An arginine near the end of a helix, just ahead of a short loop, is the landmark of this site on the bacterial ribonuclease VapC. The binder is a helical miniprotein of 69 residues. All structures and binding effects described here are predicted by computation, and none is measured in the laboratory.

The target sequence is: MIYLDTSALVKLVVREAETVALQTWIRLRAGETFFSSQLARVELVRAVKRAAPDHLDRARGVLAAVALLKIDDRILATAENLPPDVLRSLDAIHLATAFTYLSDVSAFVTYDVRLDEAARSLRIPVESPYLQER

The starting binder is: SEEEKIFEEAKEKLEEVLEKAKGKPVEEIKEELKKKLYLWSIGKEFDPDHPEKYEKAEEFIKEQIEKLK

Structure prediction before any mutation:
């Protein structure tokens, strides 16, 4: 399974420098299940409303094409205990969602530096297509 | 050609999805294929120069969805 955080989802909604590389990377892994948190539903829609409101239909389409996991008690408990202690609560929920299924996660896709660093410290496999294609 | 490479990739990856889905209800397989088709179509919309290079792959995926009935 492949986790896409909100920073990755935004690049599928609004064209950015990384968009073509990310889409190509996803296409090559079409046999995988792509998932995220229900938190991404809120974050993506709000980010798109601020930055590119004309793309709201695209944002809803992307959210419908990705499995959005409910933030259940197991994910909440994991999120409250994940290191490091400075991890933001919303970032902890993203990581906890992926960490709950770690044995099946082949990639955690993010472009957020704080999430990247935290995921690597937990030995979660991090990918950032475009940034790694130098 | 890049269209042919994209089509062959789609064919290979779709076969992997269908193989993993053996024994699942047809409606569940269709929903997974529709999700893949949507994510696939994003490349067409964000490639302003050559959207045609994704057309064979899109048609192939649509055909596989129709064959499931």
């Amino acid at each position: 399974m492949i986790y896409l955080d909100t920073s990755a989802l935004v690049k599928l909604v609004v064209r950015e420098a990384e968009t073509v590389a990310l889409q190509t990377w996803i296409r090559l892994r079409a046999g995988e299940t792509f998932f995220s948190s229900q938190l991404a539903r809120v974050e993506l829609v709000r980010a798109v409303k601020r930055a590119a409101p004309d793309h709201l239909d695209r944002a809803r389409g992307v959210l419908a094409a990705v499995a959005l996991l409910k933030i259940d008690d197991r994910i909440l408990a994991t999120a409250e205990n994940l290191p490091p202690d400075v991890l933001r609560s919303l970032d902890a929920i993203h990581l906890a969602t992926a960490f709950t299924y770690l044995s099946d996660v082949s990639a955690f896709v993010t472009y957020d530096v704080r999430l990247d660093e935290a995921a690597r410290s937990l030995r979660i496999p991090v990918e950032s297509p475009y940034l790694q294609e130098r | 050609s890049e269209e042919e490479k994209i089509f062959e990739e789609a064919k290979e990856k779709l076969e992997e999805v269908l193989e993993k889905a053996k024994g699942k209800p047809v409606e569940e397989i269709k929903e997974e294929l529709k999700k893949k088709l949507y994510l696939w179509s994003i490349g067409k919309e964000f490639d302003p120069d050559h959207p045609e290079k994704y057309e064979k792959a899109e048609e192939f995926i649509k055909e596989q969805i129709e064959k499931l009935k």

That arginine, target Arg27, meets Ile6 and Glu9 of the binder's first helix and Trp40 of its second. The second helix also reaches the target's Ala30 loop, a largely nonpolar patch around Phe34, Val62 and Ala65, and the basic Arg15 and Arg58. Each trial alters the current lead, the best design up to that point.

Trial 1 combines I42P and F46W in the second helix, and predicted binding is weaker. Binder Ile42 had rested against target Leu12 and Gln23, and Phe46 against target Leu12, Val14, Arg15 and Thr19. The variant cannot be placed reliably on the target. Proline may disrupt the helix, but its effect cannot be separated from that of the larger ring.

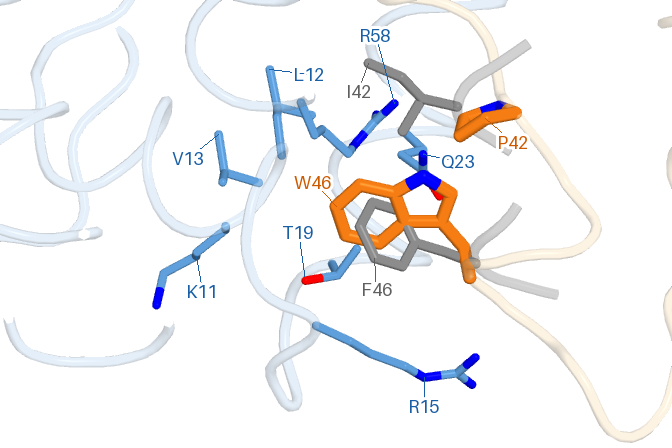
I42P and F46W near target Leu12, Arg15, Thr19 and Gln23, with old side chains gray, new ones orange and target residues blue. Throughout, dashed lines are the polar contacts of just the one model drawn; some don't hold up in repeat predictions, and the text doesn't count them.

Trial 2, K20T with W40D, gives a poorer predicted binder. Lys20 in the binder's first helix had only grazed target Gly31, whereas Trp40 lay against target Arg27 and hydrogen-bonded through its backbone to target Gln23. No dependable complex emerges. Losing the broad ring is the likelier cause, although neither swap is tested alone.

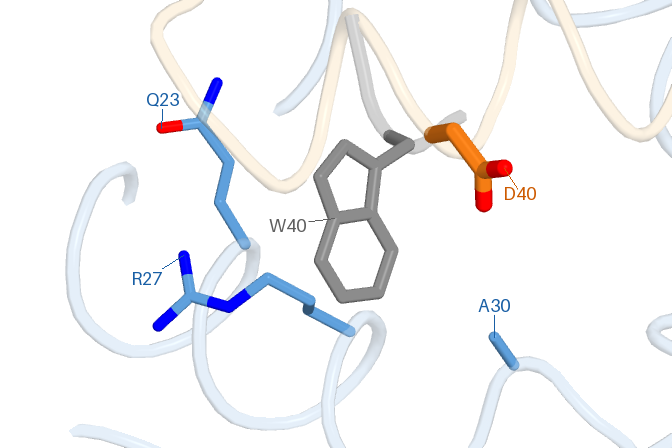
W40D beside target Gln23, Arg27 and Ala30.

Trial 3 introduces E45D and F46D at the end of the second helix, and predicted binding is much stronger. Binder Asp45 keeps the glutamate's salt bridge to target Arg58. Asp46 gives up the ring's contacts with target Leu12 and Val14, retains the backbone hydrogen bond to target Arg15, and adds a salt bridge to Arg58 and a hydrogen bond to target Gln23. A small acid plausibly suits these polar neighbours, though the credit belongs to the pair. In the first helix, Glu3 replaces Glu9 as the salt-bridge partner of target Arg27, and Lys13 lets go of target Leu28. Both swaps are carried forward.

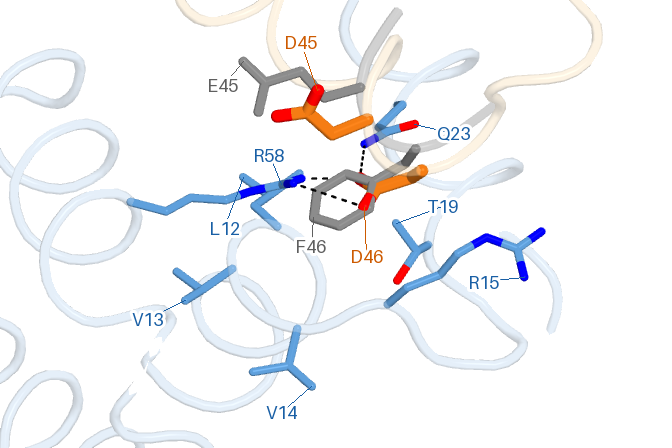
E45D and F46D among target Arg15, Thr19, Gln23 and Arg58.

In trial 4, Y38E is predicted to impair binding greatly. Tyr38, in the binder's second helix, covers target Gly61, Val62 and Ala65 and hydrogen-bonds to the backbone of target Arg58. Glutamate still reaches Gly61 and Ala65 but loses both Val62 and the hydrogen bond. A charged group is probably a poor substitute for a flat ring on this surface.

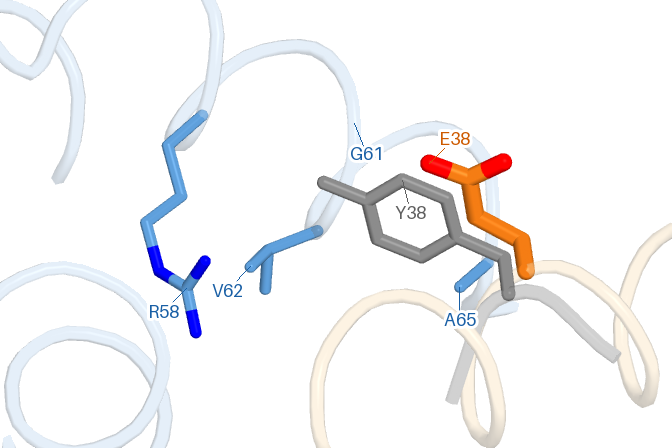
Y38E facing target Arg58, Gly61, Val62 and Ala65.

Trial 5 makes K36A, which underperforms in silico by a wide margin. From the second helix, binder Lys36 donates hydrogen bonds to the backbone of target Ala30 and Glu32. Alanine can do nothing comparable, and the variant has no trustworthy bound arrangement, suggesting that the lysine anchors the helix to the loop.

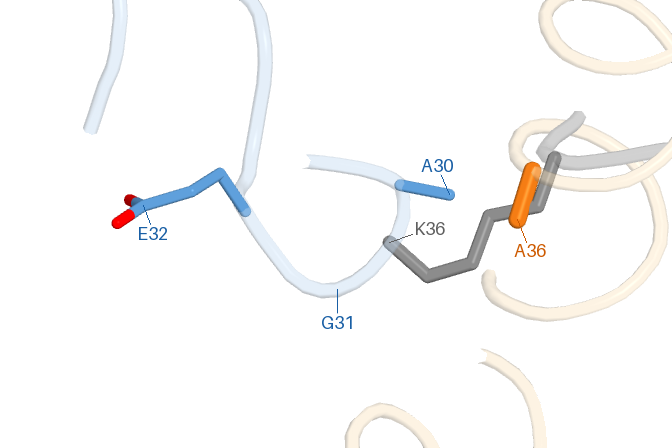
K36A beside target Ala30, Gly31 and Glu32.

With K35G and Y38F in trial 6, predicted binding is reduced. Binder Lys35 had leaned on target Ala65, which glycine scarcely reaches. Phe38 stays over target Gly61 and Val62 but loses Ala65 and, lacking a hydroxyl, the bond to the Arg58 backbone. Binder Leu39 also parts from target Phe34. The missing hydroxyl, a second helix loosened by glycine, or both could be responsible.

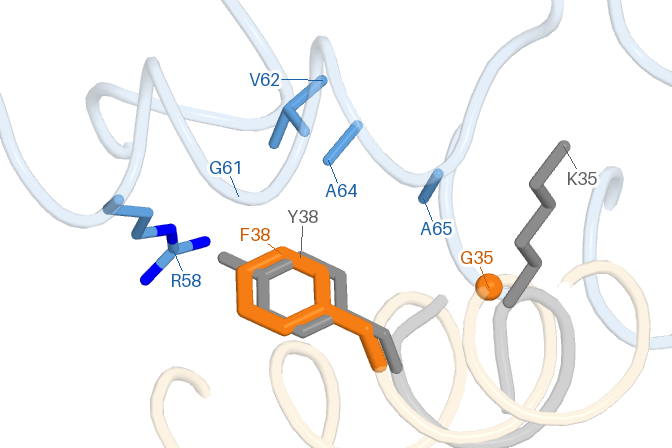
K35G and Y38F near target Arg58, Gly61, Val62 and Ala65.

Trial 7 pairs A10Y with I42K and yields a far poorer predicted binder. Ala10 in the first helix had just brushed target Arg27 and Ala30, while Ile42 touched target Leu12 and hydrogen-bonded through its backbone to target Arg58. The new complex is too uncertain to interpret. Tyrosine might crowd the interface, or lysine might be repelled by Arg58.

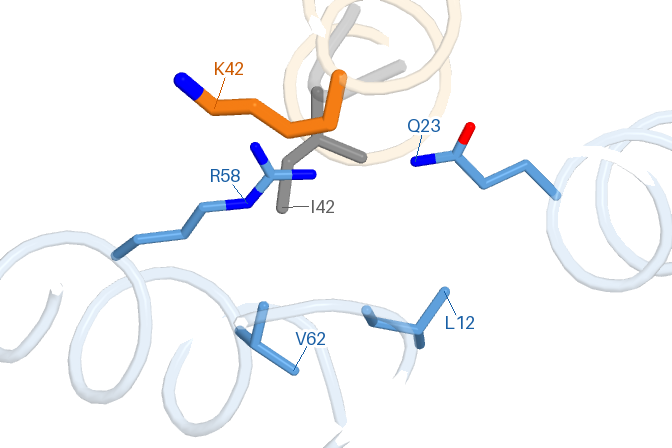
I42K among target Leu12, Gln23, Arg58 and Val62.

Predicted binding is also much weaker after L39E, in trial 8. Leu39, in the binder's second helix, nestles against target Phe34 and Ala65, and with glutamate there the binder finds no convincing position. The likely penalty is that of burying a charge against nonpolar side chains.

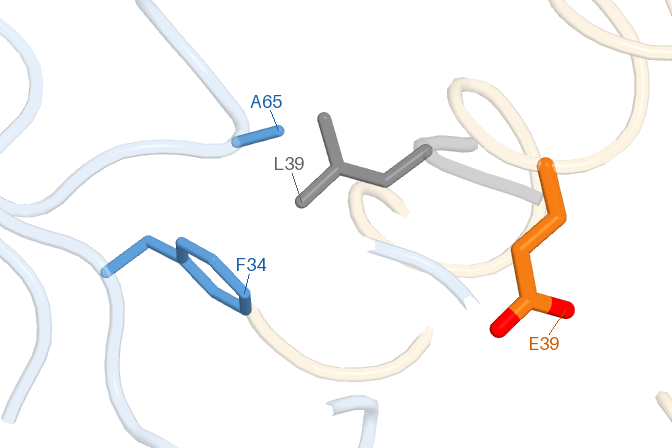
L39E next to target Phe34 and Ala65.

Trial 9 places K13Q in the first helix and is predicted to improve binding. In the current lead, Lys13 makes only glancing contact with target Gly31. Glutamine hydrogen-bonds to the backbone of target Leu28, Ala30 and Gly31 and lies against Arg29 and Gly31. Its amide, both a donor and an acceptor, seems well matched to exposed loop backbone. Binder Ile42 loses its backbone bond to target Arg58, but the swap is kept.

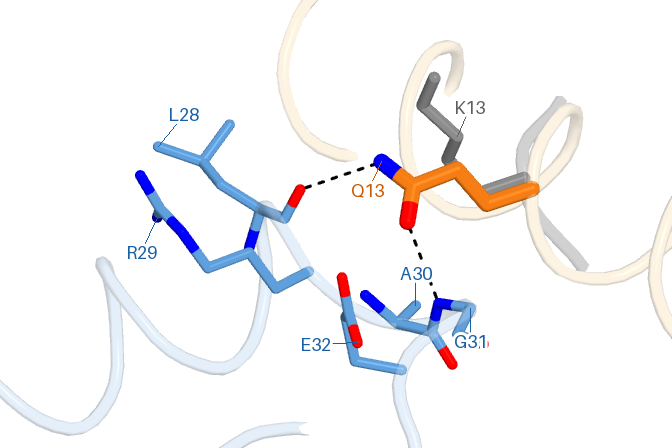
K13Q along target Leu28, Arg29, Ala30 and Gly31.

In trial 10, W40F outperforms the current lead in silico and is adopted. Both rings sit against target Arg27, so the local contact does not explain the gain. The smaller ring may let the first helix settle differently: binder Glu9 and Gln13 gain contact with target Leu28, and Gln13 with target Ala30, while binder Glu3, Ile6 and Leu14 lose contacts.

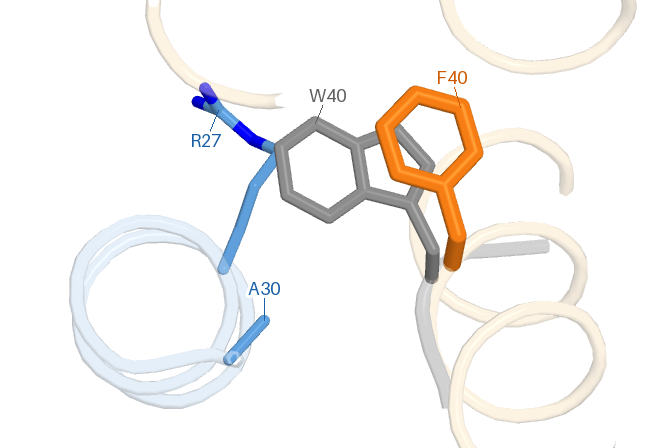
W40F beside target Arg27 and Ala30.

Trial 11 tests Q13S, and predicted binding is sharply reduced. Serine keeps the hydrogen bond to the backbone of target Gly31, but loses those to Leu28 and Ala30 along with the glutamine's close fit against the loop. Taken with the earlier lysine, this suggests that polarity is not enough, and that both reach and hydrogen-bonding geometry matter.

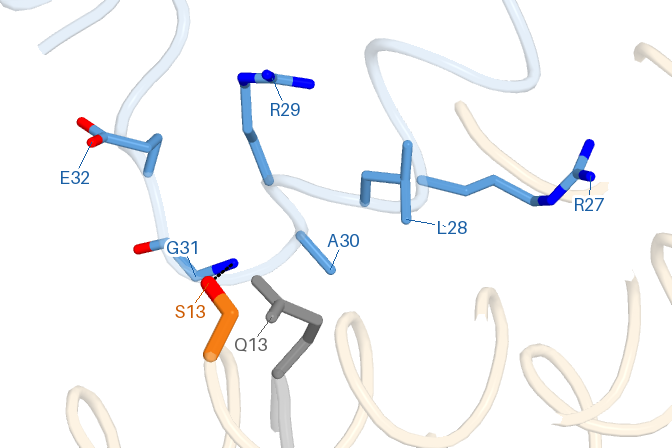
Q13S near target Leu28, Arg29, Ala30 and Gly31.

Trial 12 brings I6K and E9D into the first helix, and the design underperforms in silico. In the current lead, Glu9 forms a salt bridge with target Arg27 and touches target Leu28, whereas the shorter aspartate holds no lasting contact. Binder Ile6 had only skimmed Arg27, and its replacement meets Leu28. The binder shifts, bringing Glu3 to Arg27 and drawing Gln13 away from target Leu28 and Arg29. That looser hold on the loop may be the cost, though either swap could cause it.

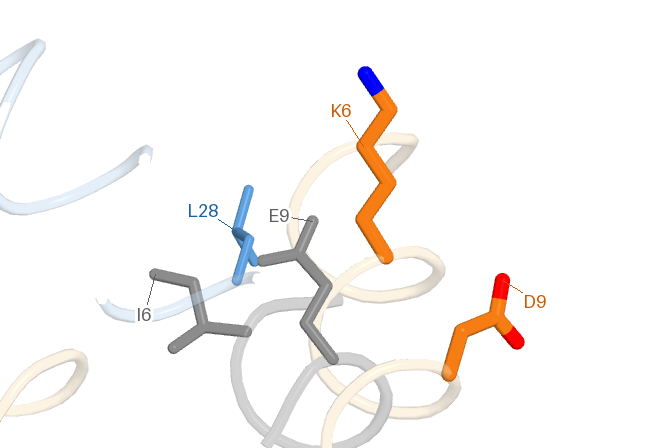
I6K and E9D near target Leu28, with the old binder laid onto the new pose.

L39F, in trial 13, makes a much poorer predicted binder. The ring keeps target Ala65 but trades Phe34 for Ile26, and the residue's backbone gains a hydrogen bond to target Arg27. Binder Gln13 and Glu16 meanwhile lose contacts around the target loop. Together with L39E, this implies that the position needs leucine's size and shape as well as its nonpolar character.

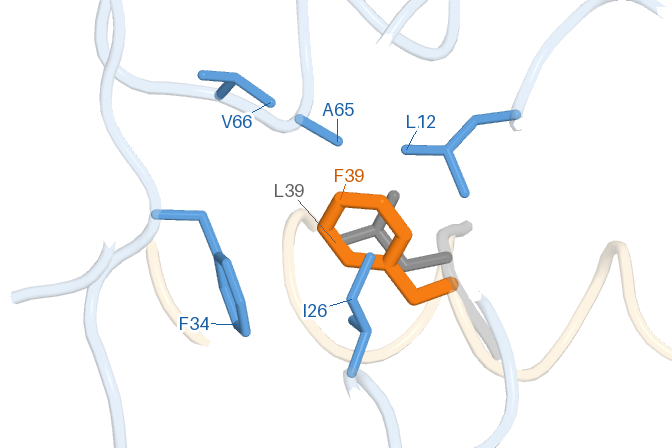
L39F among target Ile26, Phe34 and Ala65.

Trial 14 makes E58I in the binder's third helix, and predicted binding is improved. Neither side chain has a persistent contact with the target, so any effect is presumably indirect. Binder Glu3, Ile6 and Leu14 regain contact with target Arg27, Leu28 and Ala30, respectively, while binder Glu9 and Gln13 give up some packing. These exchanges do not clearly explain the result. The swap joins the current lead.

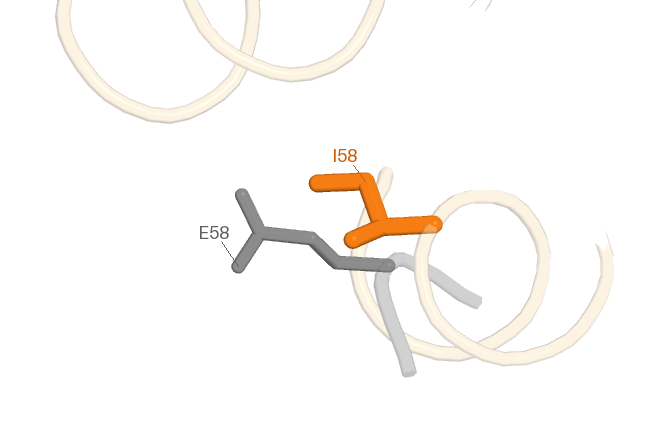
E58I, with no target residue close enough to be drawn.

In trial 15, I6D and Y38T together are predicted to impair binding severely. Binder Asp6 stays against target Leu28 and forms a salt bridge to target Arg27, but Glu3 loses its own. Thr38 touches only target Ala65, giving up the tyrosine's cover of Gly61 and Val62 and its bond to the Arg58 backbone. Earlier results make the lost tyrosine the main suspect, without isolating it here.

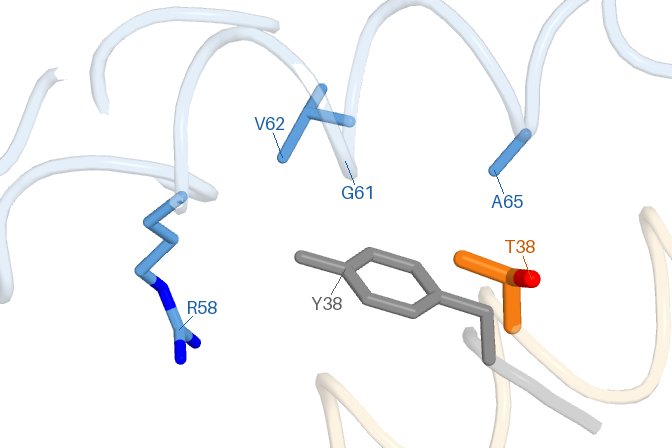
Y38T facing target Arg58, Gly61, Val62 and Ala65.

Trial 16 tries Y38K, and predicted binding is far weaker. No reliable complex is obtained, so the lysine's contacts are unknown. A flexible, charged chain probably cannot reproduce the tyrosine's flat fit on target Gly61, Val62 and Ala65, and it may also be repelled by target Arg58.

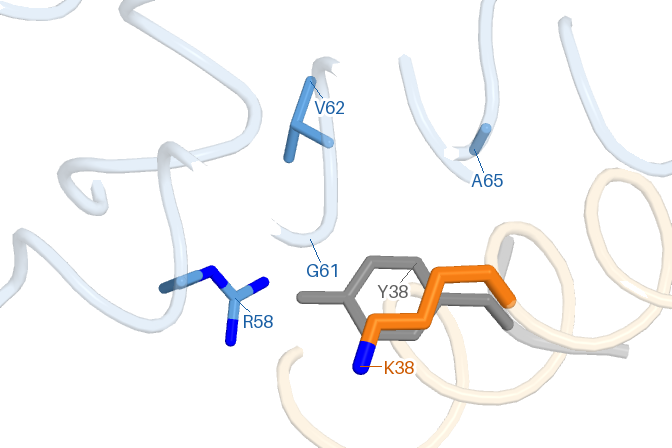
Y38K beside target Arg58, Gly61, Val62 and Ala65.

The best design overall is that of trial 14, carrying K13Q, W40F, E45D, F46D and E58I. It is a far better predicted binder than the starting design, and its interface is modelled with confidence.

Its sequence is: SEEEKIFEEAKEQLEEVLEKAKGKPVEEIKEELKKKLYLFSIGKDDDPDHPEKYEKAIEFIKEQIEKLK

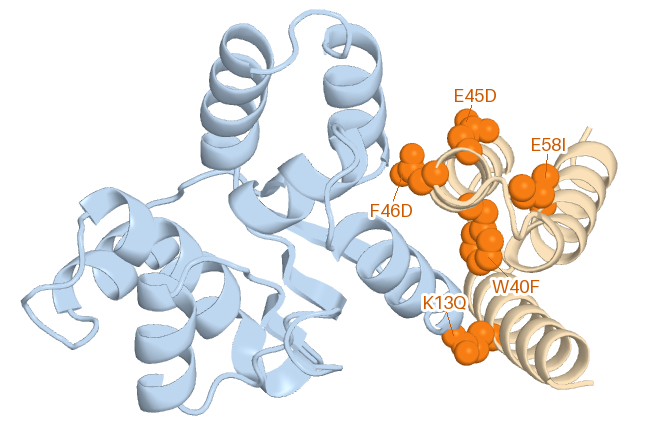
The final complex, with the target pale blue, the binder pale orange and the side chains that differ from the start as orange spheres.

The predictions favor a binder whose second helix fits the target's nonpolar patch closely, with tyrosine at position 38 over target Gly61, Val62 and Ala65, and leucine at 39 against target Phe34. They favor long hydrogen-bonding side chains for the backbone of the target loop, namely glutamine at binder position 13 and lysine at 36. Beside target Arg27 they prefer phenylalanine to tryptophan at 40, and near target Arg58 and Gln23 they prefer aspartates at 45 and 46, tested only together. Isoleucine at binder position 58 appears to help from outside the interface.

The same predictions argue against a charge at binder position 38, an acid or an aromatic ring at 39, and short side chains at 13 or 36. On the weaker evidence of paired swaps, they also disfavor glycine at 35, phenylalanine or threonine at 38, aspartate at 40, proline or lysine at 42, and lysine at 6 combined with aspartate at 9.